Designing a minibinder against a host attachment family protein

The target is a host attachment family protein from Pseudorhodoplanes sp., or possibly one domain of it.

Target sequence: MSSKPVKIEQGEWVVVCDGSKALFLQNAGDAKFPNLQTREVMEQEVPATSEIGTDKPGRSYSSVGAGRSAVEQTDFHTQQEEEFLRSIMAKLDAAAQAGKMKSIIMVAPPRAIGVLRQHYTHALKQAVREEIQKDYVKMPVYEIEKHLAAA

Starting binder sequence: NLEEIIEILEAILDRLQYEIEEILRKIKEVNEDDPEEKKFLEFILKILNKIQSIAQRALRKAIRRLAAQ

A model of the two together, with the target as the first chain:
């Protein structure tokens, strides 16, 4: 049980994500009066299953029912989410190694955290000081700030 | 009345976040051969971030005033 508020230091990064979107927020204020500004967004638009079956030239991809099962589409979707989460960690690792992100608070749902943990590098282990297992990426930034302060 | 002001500020902040994210997407896509467009987009982003900070402060004050009534 986490009952402590999370203080966000001046210049500290708050990375909020799930399997399809990431917000890279930086505190332009201080720990007493935070001001989270969005510095970057990463998104994965999930194409209709047609990327595999219907939008490609060729007859084998013109019908979803003929070429692919629901199980195969679900596995592909899960793989896309894991690839997206991996790409987030690669970006963070590059930023941490370059000294551009020295302190990071990670915020993601429990399943996403489980995937992200598979990709921690030495640099990220040094930079990430807090993991918060919450699905906050869909809420407005002012609400994210409020929830972190109340945690 | 304060509740209406809070709702307006929340709507403004929601729209502002959308526009900030849109500007960030455009910055990613800008042609490296056009640095003036990138600088212009970054200038707009600075303005939007400042407006967002002001609106967030106003929202906090409005919420505090409502709680004091």
């Amino acid at each position: 049980m986490s009952s402590k508020p999370v203080k966000i230091e001046q210049g500290e990064w708050v990375v909020v994500c799930d399997g399809s979107k990431a917000l890279f927020l930086q505190n332009a204020g201080d720990a007493k009066f935070p001001n989270l500004q969005t510095r970057e967004v990463m998104e994965q638009e999930v194409p209709a299953t047609s990327e595999i079956g219907t939008d490609k030239p060729g007859r084998s991809y013109s019908s979803v029912g003929a070429g692919r099962s629901a199980v195969e589409q679900t596995d592909f979707h899960t793989q896309q989410e894991e690839e997206f989460l991996r790409s987030i960690m690669a970006k963070l690792d590059a930023a941490a190694q370059a000294g551009k992100m020295k302190s990071i608070i990670m915020v993601a749902p429990p399943r996403a955290i489980g995937v992200l943990r598979q990709h921690y590098t030495h640099a990220l282990k040094q930079a990430v000081r807090e993991e918060i297992q919450k699905d906050y990426v869909k809420m407005p930034v002012y609400e994210i700030e409020k929830h972190l302060a109340a945690a | 009345n304060l509740e209406e002001i809070i709702e307006i500020l929340e709507a403004i902040l929601d729209r502002l976040q959308y526009e900030i994210e849109e500007i960030l997407r455009k910055i990613k896509e800008v042609n490296e051969d056009d640095p003036e467009e990138k600088k212009f987009l970054e200038f707009i982003l600075k303005i939007l971030n400042k407006i967002q900070s002001i609106a967030q402060r106003a929202l906090r004050k409005a919420i505090r005033r409502l709680a004091a009534q």

All structures and outcomes here are computed predictions, not measurements.

We begin with the starting binder as the reference and make p.Lys28Glu/p.Asn49Asp. The calculation disfavors it. Lys28, on the binder's first helix, pairs with target Glu40 and hydrogen-bonds to the backbone of target Val41. Glutamate loses both and sets acid beside acid. On the second helix, Asp49 gains a salt bridge to target Arg39, apparently too little to compensate.

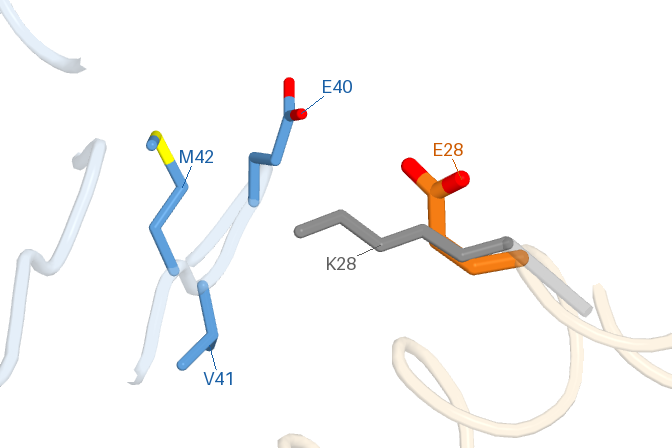
The p.Lys28Glu edit beside target Glu40, Val41 and Met42, with the old side chain gray, the new one orange and target residues blue. These views use one predicted model apiece and draw its polar contacts as dashes; the description keeps to bonds found in a majority of the models.

Next comes p.Glu21Asp/p.Lys28Arg, which is strongly disfavored. Both edits preserve charge, yet no reliable complex is predicted, so we have no new contacts to read. In the reference, binder Glu21 bridges to target Lys21 and rests on target Val41, and the shorter aspartate may not reach.

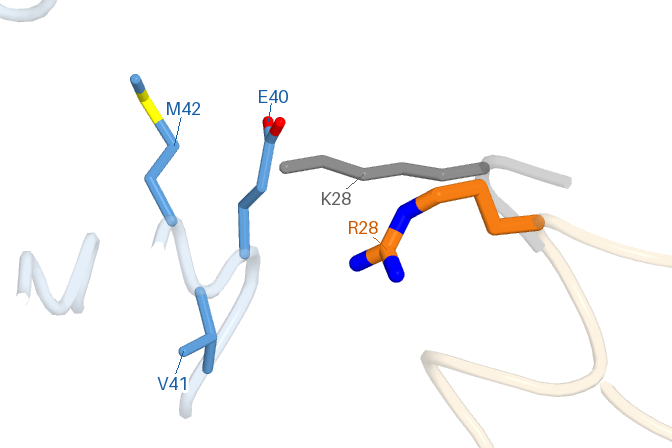
The p.Lys28Arg edit near target Glu40, Val41 and Met42.

With p.Leu13His/p.Gln17Phe, the calculation again prefers the reference. On the first helix, His13 lies against target Tyr142, as leucine does. Phe17 keeps the contact with target Val141, but its ring cannot make glutamine's hydrogen bond to target Thr38. That loss may matter, although the second helix gains hydrogen bonds to target Asn35 and Gln37.

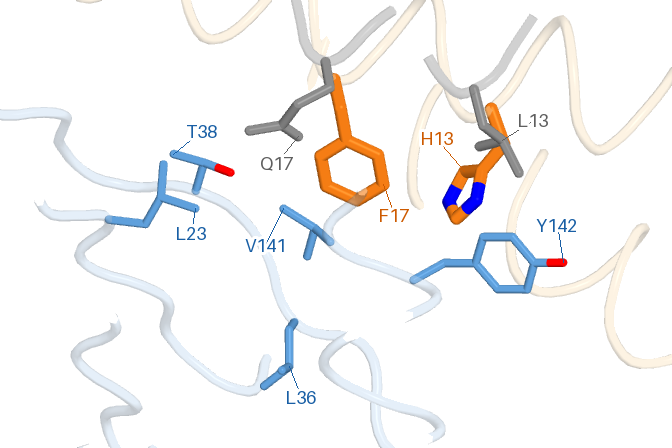
The p.Leu13His/p.Gln17Phe edits among target Leu36, Thr38, Val141 and Tyr142.

The pair p.Glu10Asp/p.Arg60Gly is disfavored. Asp10 trades packing against target Tyr142 for a hydrogen bond to it. Glycine removes the salt bridge from binder Arg60 to target Glu145, and it also tends to loosen helices, so it is the likelier culprit.

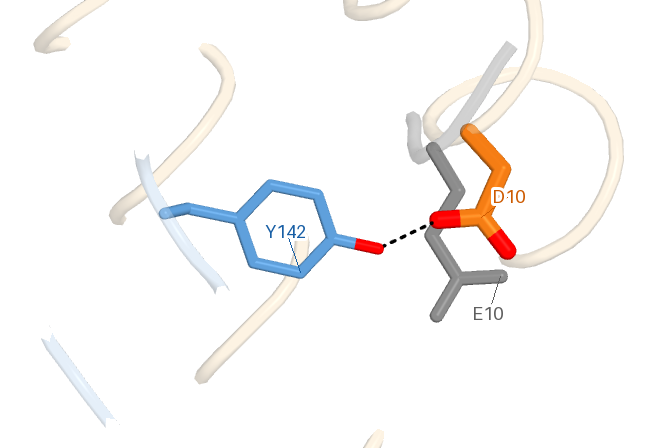
The p.Glu10Asp edit next to target Tyr142.

The calculation also disfavors p.Glu21Lys/p.Arg25Lys. The binder's new Lys21 pairs with target Glu43, but now faces a like charge in the target's own Lys21. Binder Lys25 fails to keep arginine's bridge to that same Glu43. We seem to have exchanged two salt bridges for one and a repulsion.

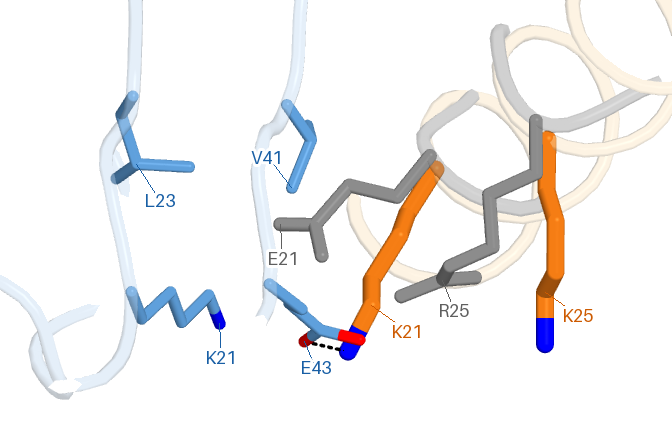
The p.Glu21Lys/p.Arg25Lys edits facing target Lys21, Val41 and Glu43.

Now take p.Glu21Asp/p.Arg25Lys, which is heavily disfavored. Asp21 only grazes target Thr38, and Lys25 finds no lasting partner, so both salt bridges disappear. Binder Lys28 also loses its bond to the target backbone. Keeping the charge appears insufficient when the side chain's length or shape changes.

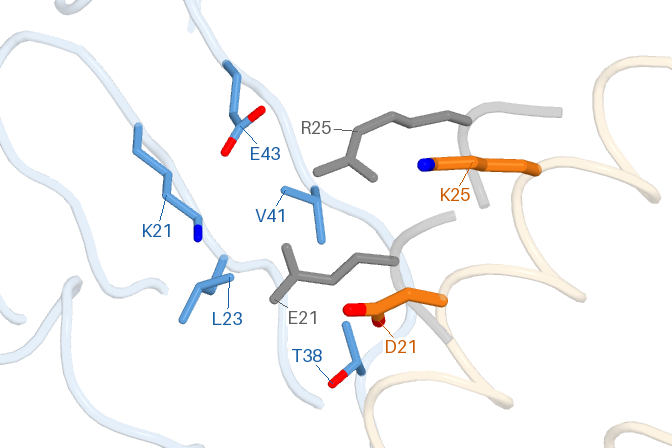
The p.Glu21Asp/p.Arg25Lys edits near target Lys21, Thr38, Val41 and Glu43.

For p.Glu10Trp/p.Leu24Lys, the outcome is strongly unfavorable, and the model cannot place the binder with confidence. In the reference, Leu24 lies across the target strand at Thr38, Arg39 and Glu40. A charge may be hard to accommodate there, but the bulky tryptophan near target Tyr142 could also be responsible.

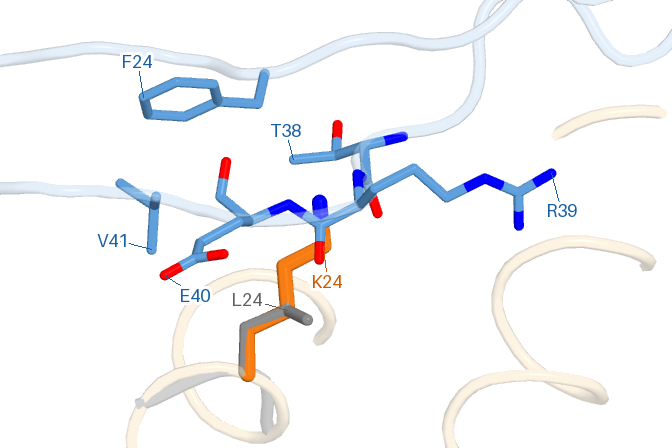
The p.Leu24Lys edit, laid onto the reference pose, by target Thr38, Arg39, Glu40 and Val41.

The calculation strongly disfavors p.Glu21Ala/p.Leu59Val. Ala21 cannot pair with target Lys21 and scarcely reaches target Val41, while Val59 loses leucine's contact with target Tyr142. The bonds from binder Arg25 and Lys28 go too, suggesting that trimming these side chains unsettles their neighbors.

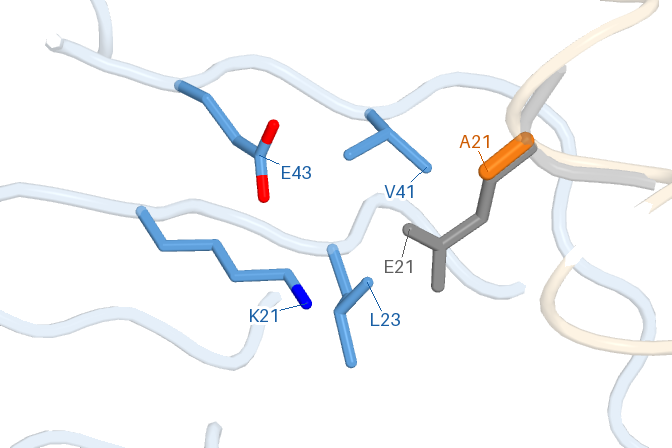
The p.Glu21Ala edit opposite target Lys21, Leu23, Val41 and Glu43.

We turn to p.Leu13Tyr/p.Arg60Asn, and it is disfavored. Tyr13 does more than leucine, touching target Val141 as well as Tyr142 and hydrogen-bonding to the latter's backbone. Asn60, shorter and neutral, loses the bridge to target Glu145, which may outweigh any gain.

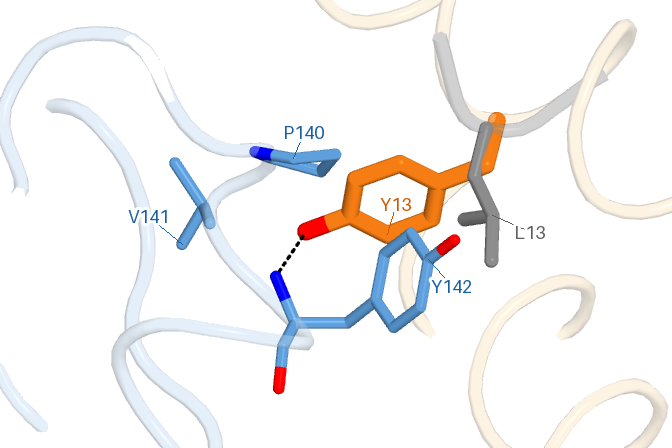
The p.Leu13Tyr edit beside target Pro140, Val141 and Tyr142.

The design p.Leu24Arg/p.Arg25Leu is sharply disfavored and yields no dependable binding arrangement. The swap preserves composition, but puts a charge where leucine covers the target strand and a hydrocarbon where arginine meets target Glu43. Either mismatch could explain it.

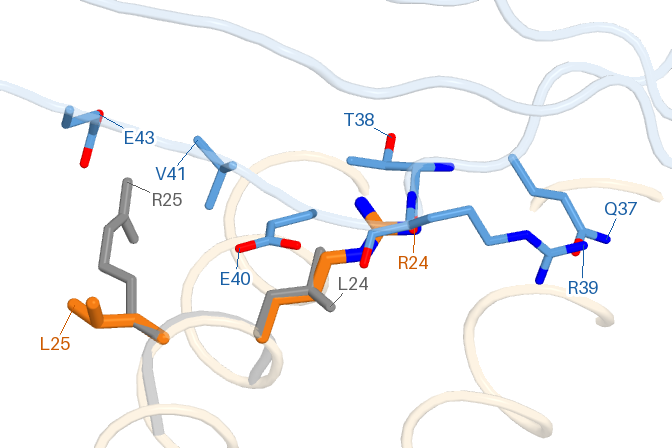
The p.Leu24Arg/p.Arg25Leu edits, laid onto the reference pose, along target Thr38, Arg39, Glu40 and Glu43.

With p.Glu21Arg/p.Arg60Tyr, the calculation comes down strongly against the change. Binder Arg21 still rests on target Val41, but attraction to target Lys21 becomes repulsion. Tyr60 leaves target Glu145 to lie against target Phe33. Each helix thus gives up a salt bridge, a plausible reason for the drop.

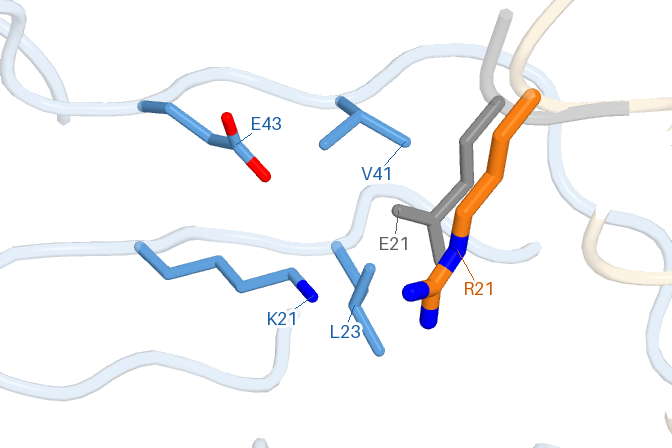
The p.Glu21Arg edit near target Lys21, Val41 and Glu43.

Then we have p.Glu10Leu/p.Arg60Tyr, which is disfavored. Leu10 keeps the contact with target Tyr142 and removes a like charge near target Glu143. This time Tyr60 hydrogen-bonds to target Glu145, but a neutral hydroxyl may be a poor substitute for arginine's charge.

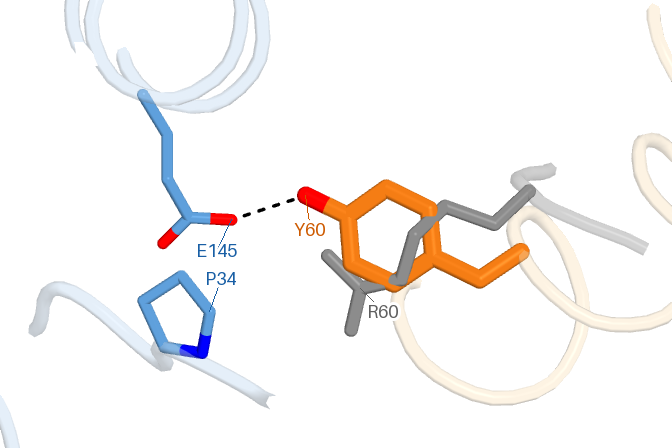
The p.Arg60Tyr edit by target Pro34 and Glu145.

The pair p.Gln17Asn/p.Glu22Lys is favored by the calculation and becomes the reference. The shorter Asn17 gives up target Thr38, settles against target Pro140 and hydrogen-bonds to the backbone of target Val141. Binder Asp14 gains a hydrogen bond to target Tyr142. This closer fit may explain the result. Position 22 has no steady target contact before or after, though its charge reversal could contribute.

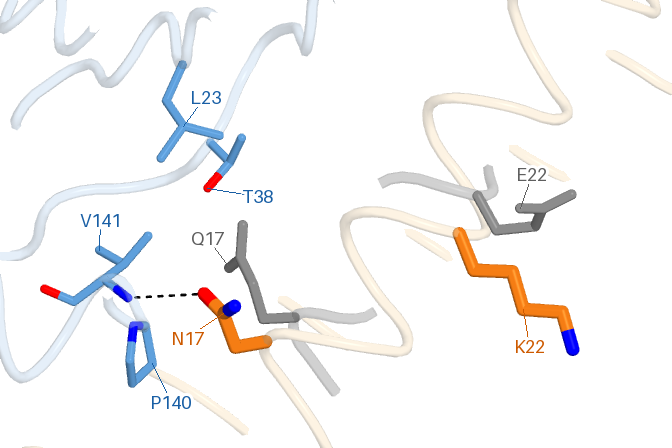
The p.Gln17Asn/p.Glu22Lys edits with target Thr38, Pro140 and Val141.

Carrying both edits forward, we add p.Lys28Glu/p.Arg60Phe, and the calculation disfavors it. Glu28 again replaces a salt bridge to target Glu40 with a like charge. In this reference, Arg60 bonds to both target Glu145 and the backbone of target Pro34. Phenylalanine can do neither, and only brushes target Tyr142 and Glu145.

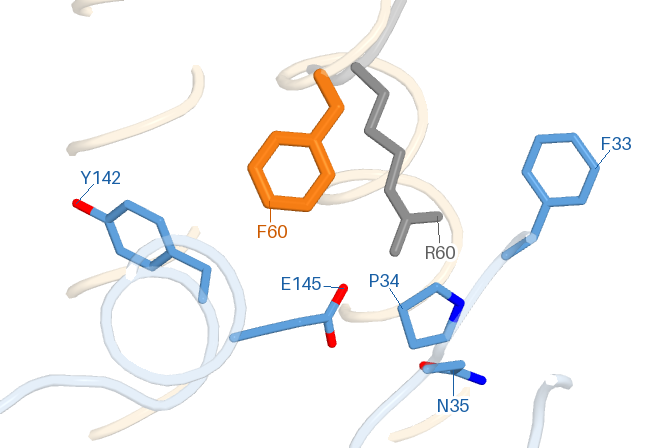
The p.Arg60Phe edit among target Phe33, Pro34, Tyr142 and Glu145.

The design p.Leu24Ala/p.Arg60Phe is likewise disfavored. Ala24 touches target Val41 in place of the stretch from Thr38 to Glu40, and binder Ile20 picks up target Thr38. Phe60 again loses arginine's bonds, so we cannot say how much the smaller residue at 24 costs.

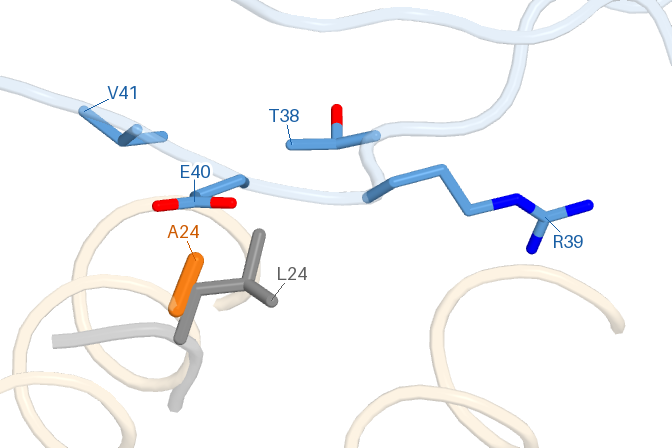
The p.Leu24Ala edit over target Thr38, Arg39, Glu40 and Val41.

The calculation is about indifferent to p.Glu21Gln/p.Gln56Thr, so the reference stays. Gln21 still rests on target Val41 and meets target Lys21, now through a hydrogen bond. Set beside the aspartate designs, this suggests that reach and a compatible polar tip matter more here than negative charge. Thr56 loses glutamine's hydrogen bond to target Glu145, with no evident net cost.

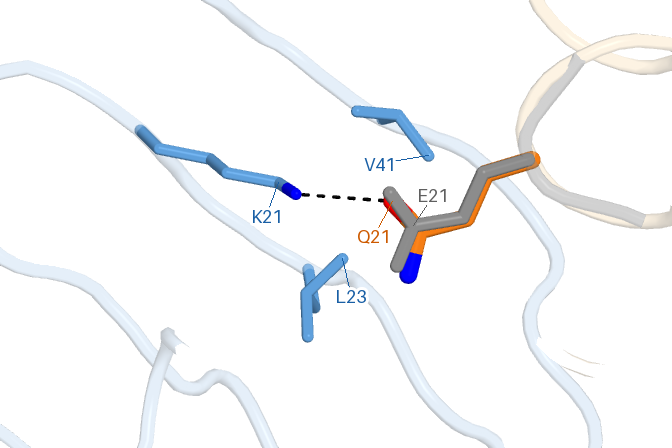
The p.Glu21Gln edit facing target Lys21, Leu23 and Val41.

Next, p.Lys50Asn/p.Ile63Glu is neither favored nor disfavored, and is not kept. Neither original residue, both on the second helix, has a steady target contact. Asn50 still has none, while Glu63 gains a salt bridge to target Lys146. Such a peripheral pair may add little in competition with water.

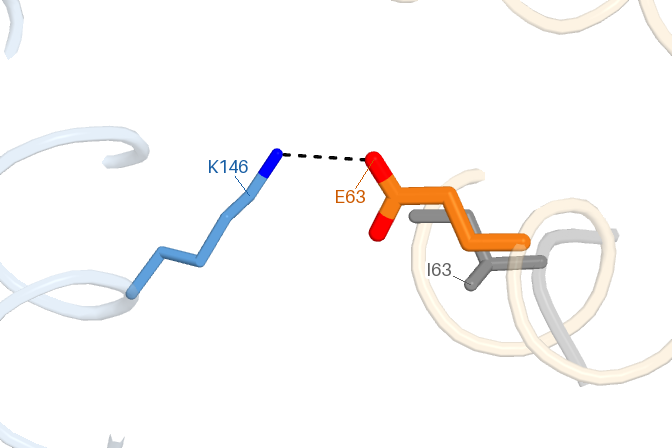
The p.Ile63Glu edit near target Lys146.

The pair p.Leu13Thr/p.Arg25Asn is strongly disfavored by the calculation. Thr13 still touches target Tyr142, but Asn25 loses the bridge to target Glu43 and hardly reaches the surface. The hydrogen bonds gained by binder Asp14 and Asn17 also vanish, so the damage seems to spread along the helix.

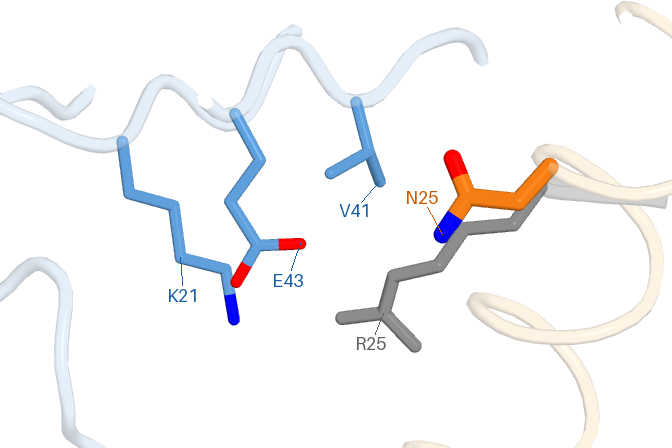
The p.Arg25Asn edit opposite target Lys21, Val41 and Glu43.

We now make p.Leu13Arg/p.Asp14Ile, which the calculation favors, and it becomes the reference. Arg13 keeps leucine's contact with target Tyr142, while its charged tip adds a hydrogen bond to target Asn35 and a salt bridge to target Glu145. Ile14 gives up aspartate's hydrogen bond but nestles against target Pro140 and Tyr142, both rings that suit a nonpolar partner. Binder Glu10 gains bonds to target Tyr142 and Lys146. The credit belongs to the pair, since neither edit is tested alone.

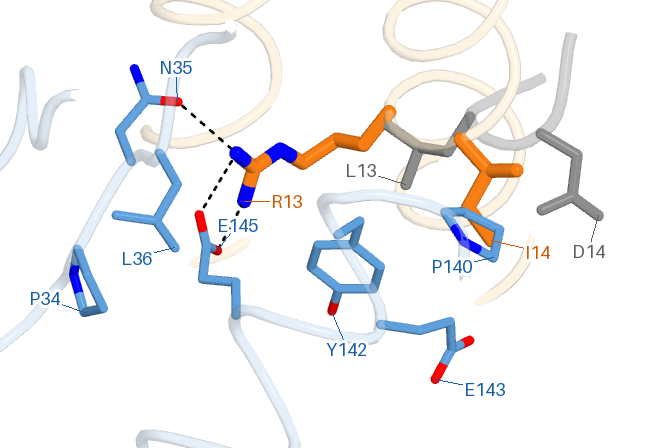
The p.Leu13Arg/p.Asp14Ile edits among target Asn35, Pro140, Tyr142 and Glu145.

This is the best design overall. It carries p.Leu13Arg/p.Asp14Ile/p.Gln17Asn/p.Glu22Lys and is strongly favored over the starting binder, with a confidently predicted interface.

Final binder sequence: NLEEIIEILEAIRIRLNYEIEKILRKIKEVNEDDPEEKKFLEFILKILNKIQSIAQRALRKAIRRLAAQ

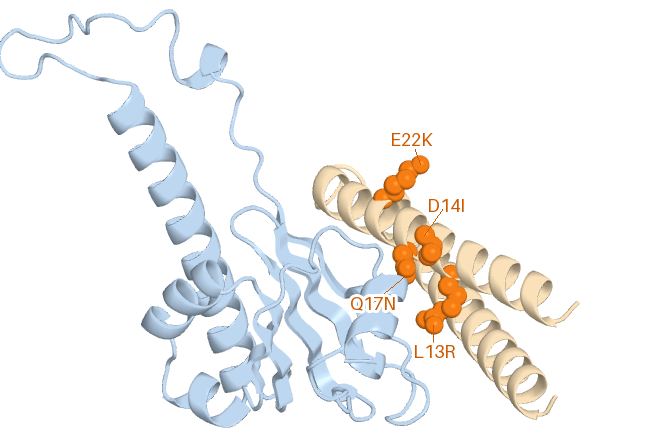
The whole final complex, with the target pale blue, the binder pale orange and side chains that differ from the start as orange spheres.

So what does this target want? Around its Pro140, Val141 and Tyr142, the predictions favor nonpolar packing edged with polar bonds. That means isoleucine at binder position 14, leucine at 59, and a short amide at 17 to bond with the target backbone. Arginine at 13 and glutamate at 10 both lie against target Tyr142 and reach its neighbors Glu145 and Lys146, respectively.

Along the target strand from Thr38 to Glu43, the predictions favor leucine at binder position 24, glutamate or glutamine at 21, arginine at 25 for target Glu43, and lysine at 28 for the backbone of target Val41. On the second helix, binder Asn49, Ser53 and Gln56 supply polar contacts around target Phe33, Asn35 and Gln37. Every design replacing binder Arg60 is disfavored, although in the final complex it lies against target Phe33 and Arg13 holds the bridge to Glu145.

The predictions argue against short or positive side chains at binder position 21, a positive charge at 24, replacing the arginine at 25, and an acid at 28. Because all these edits come in pairs, each single-position preference remains an inference.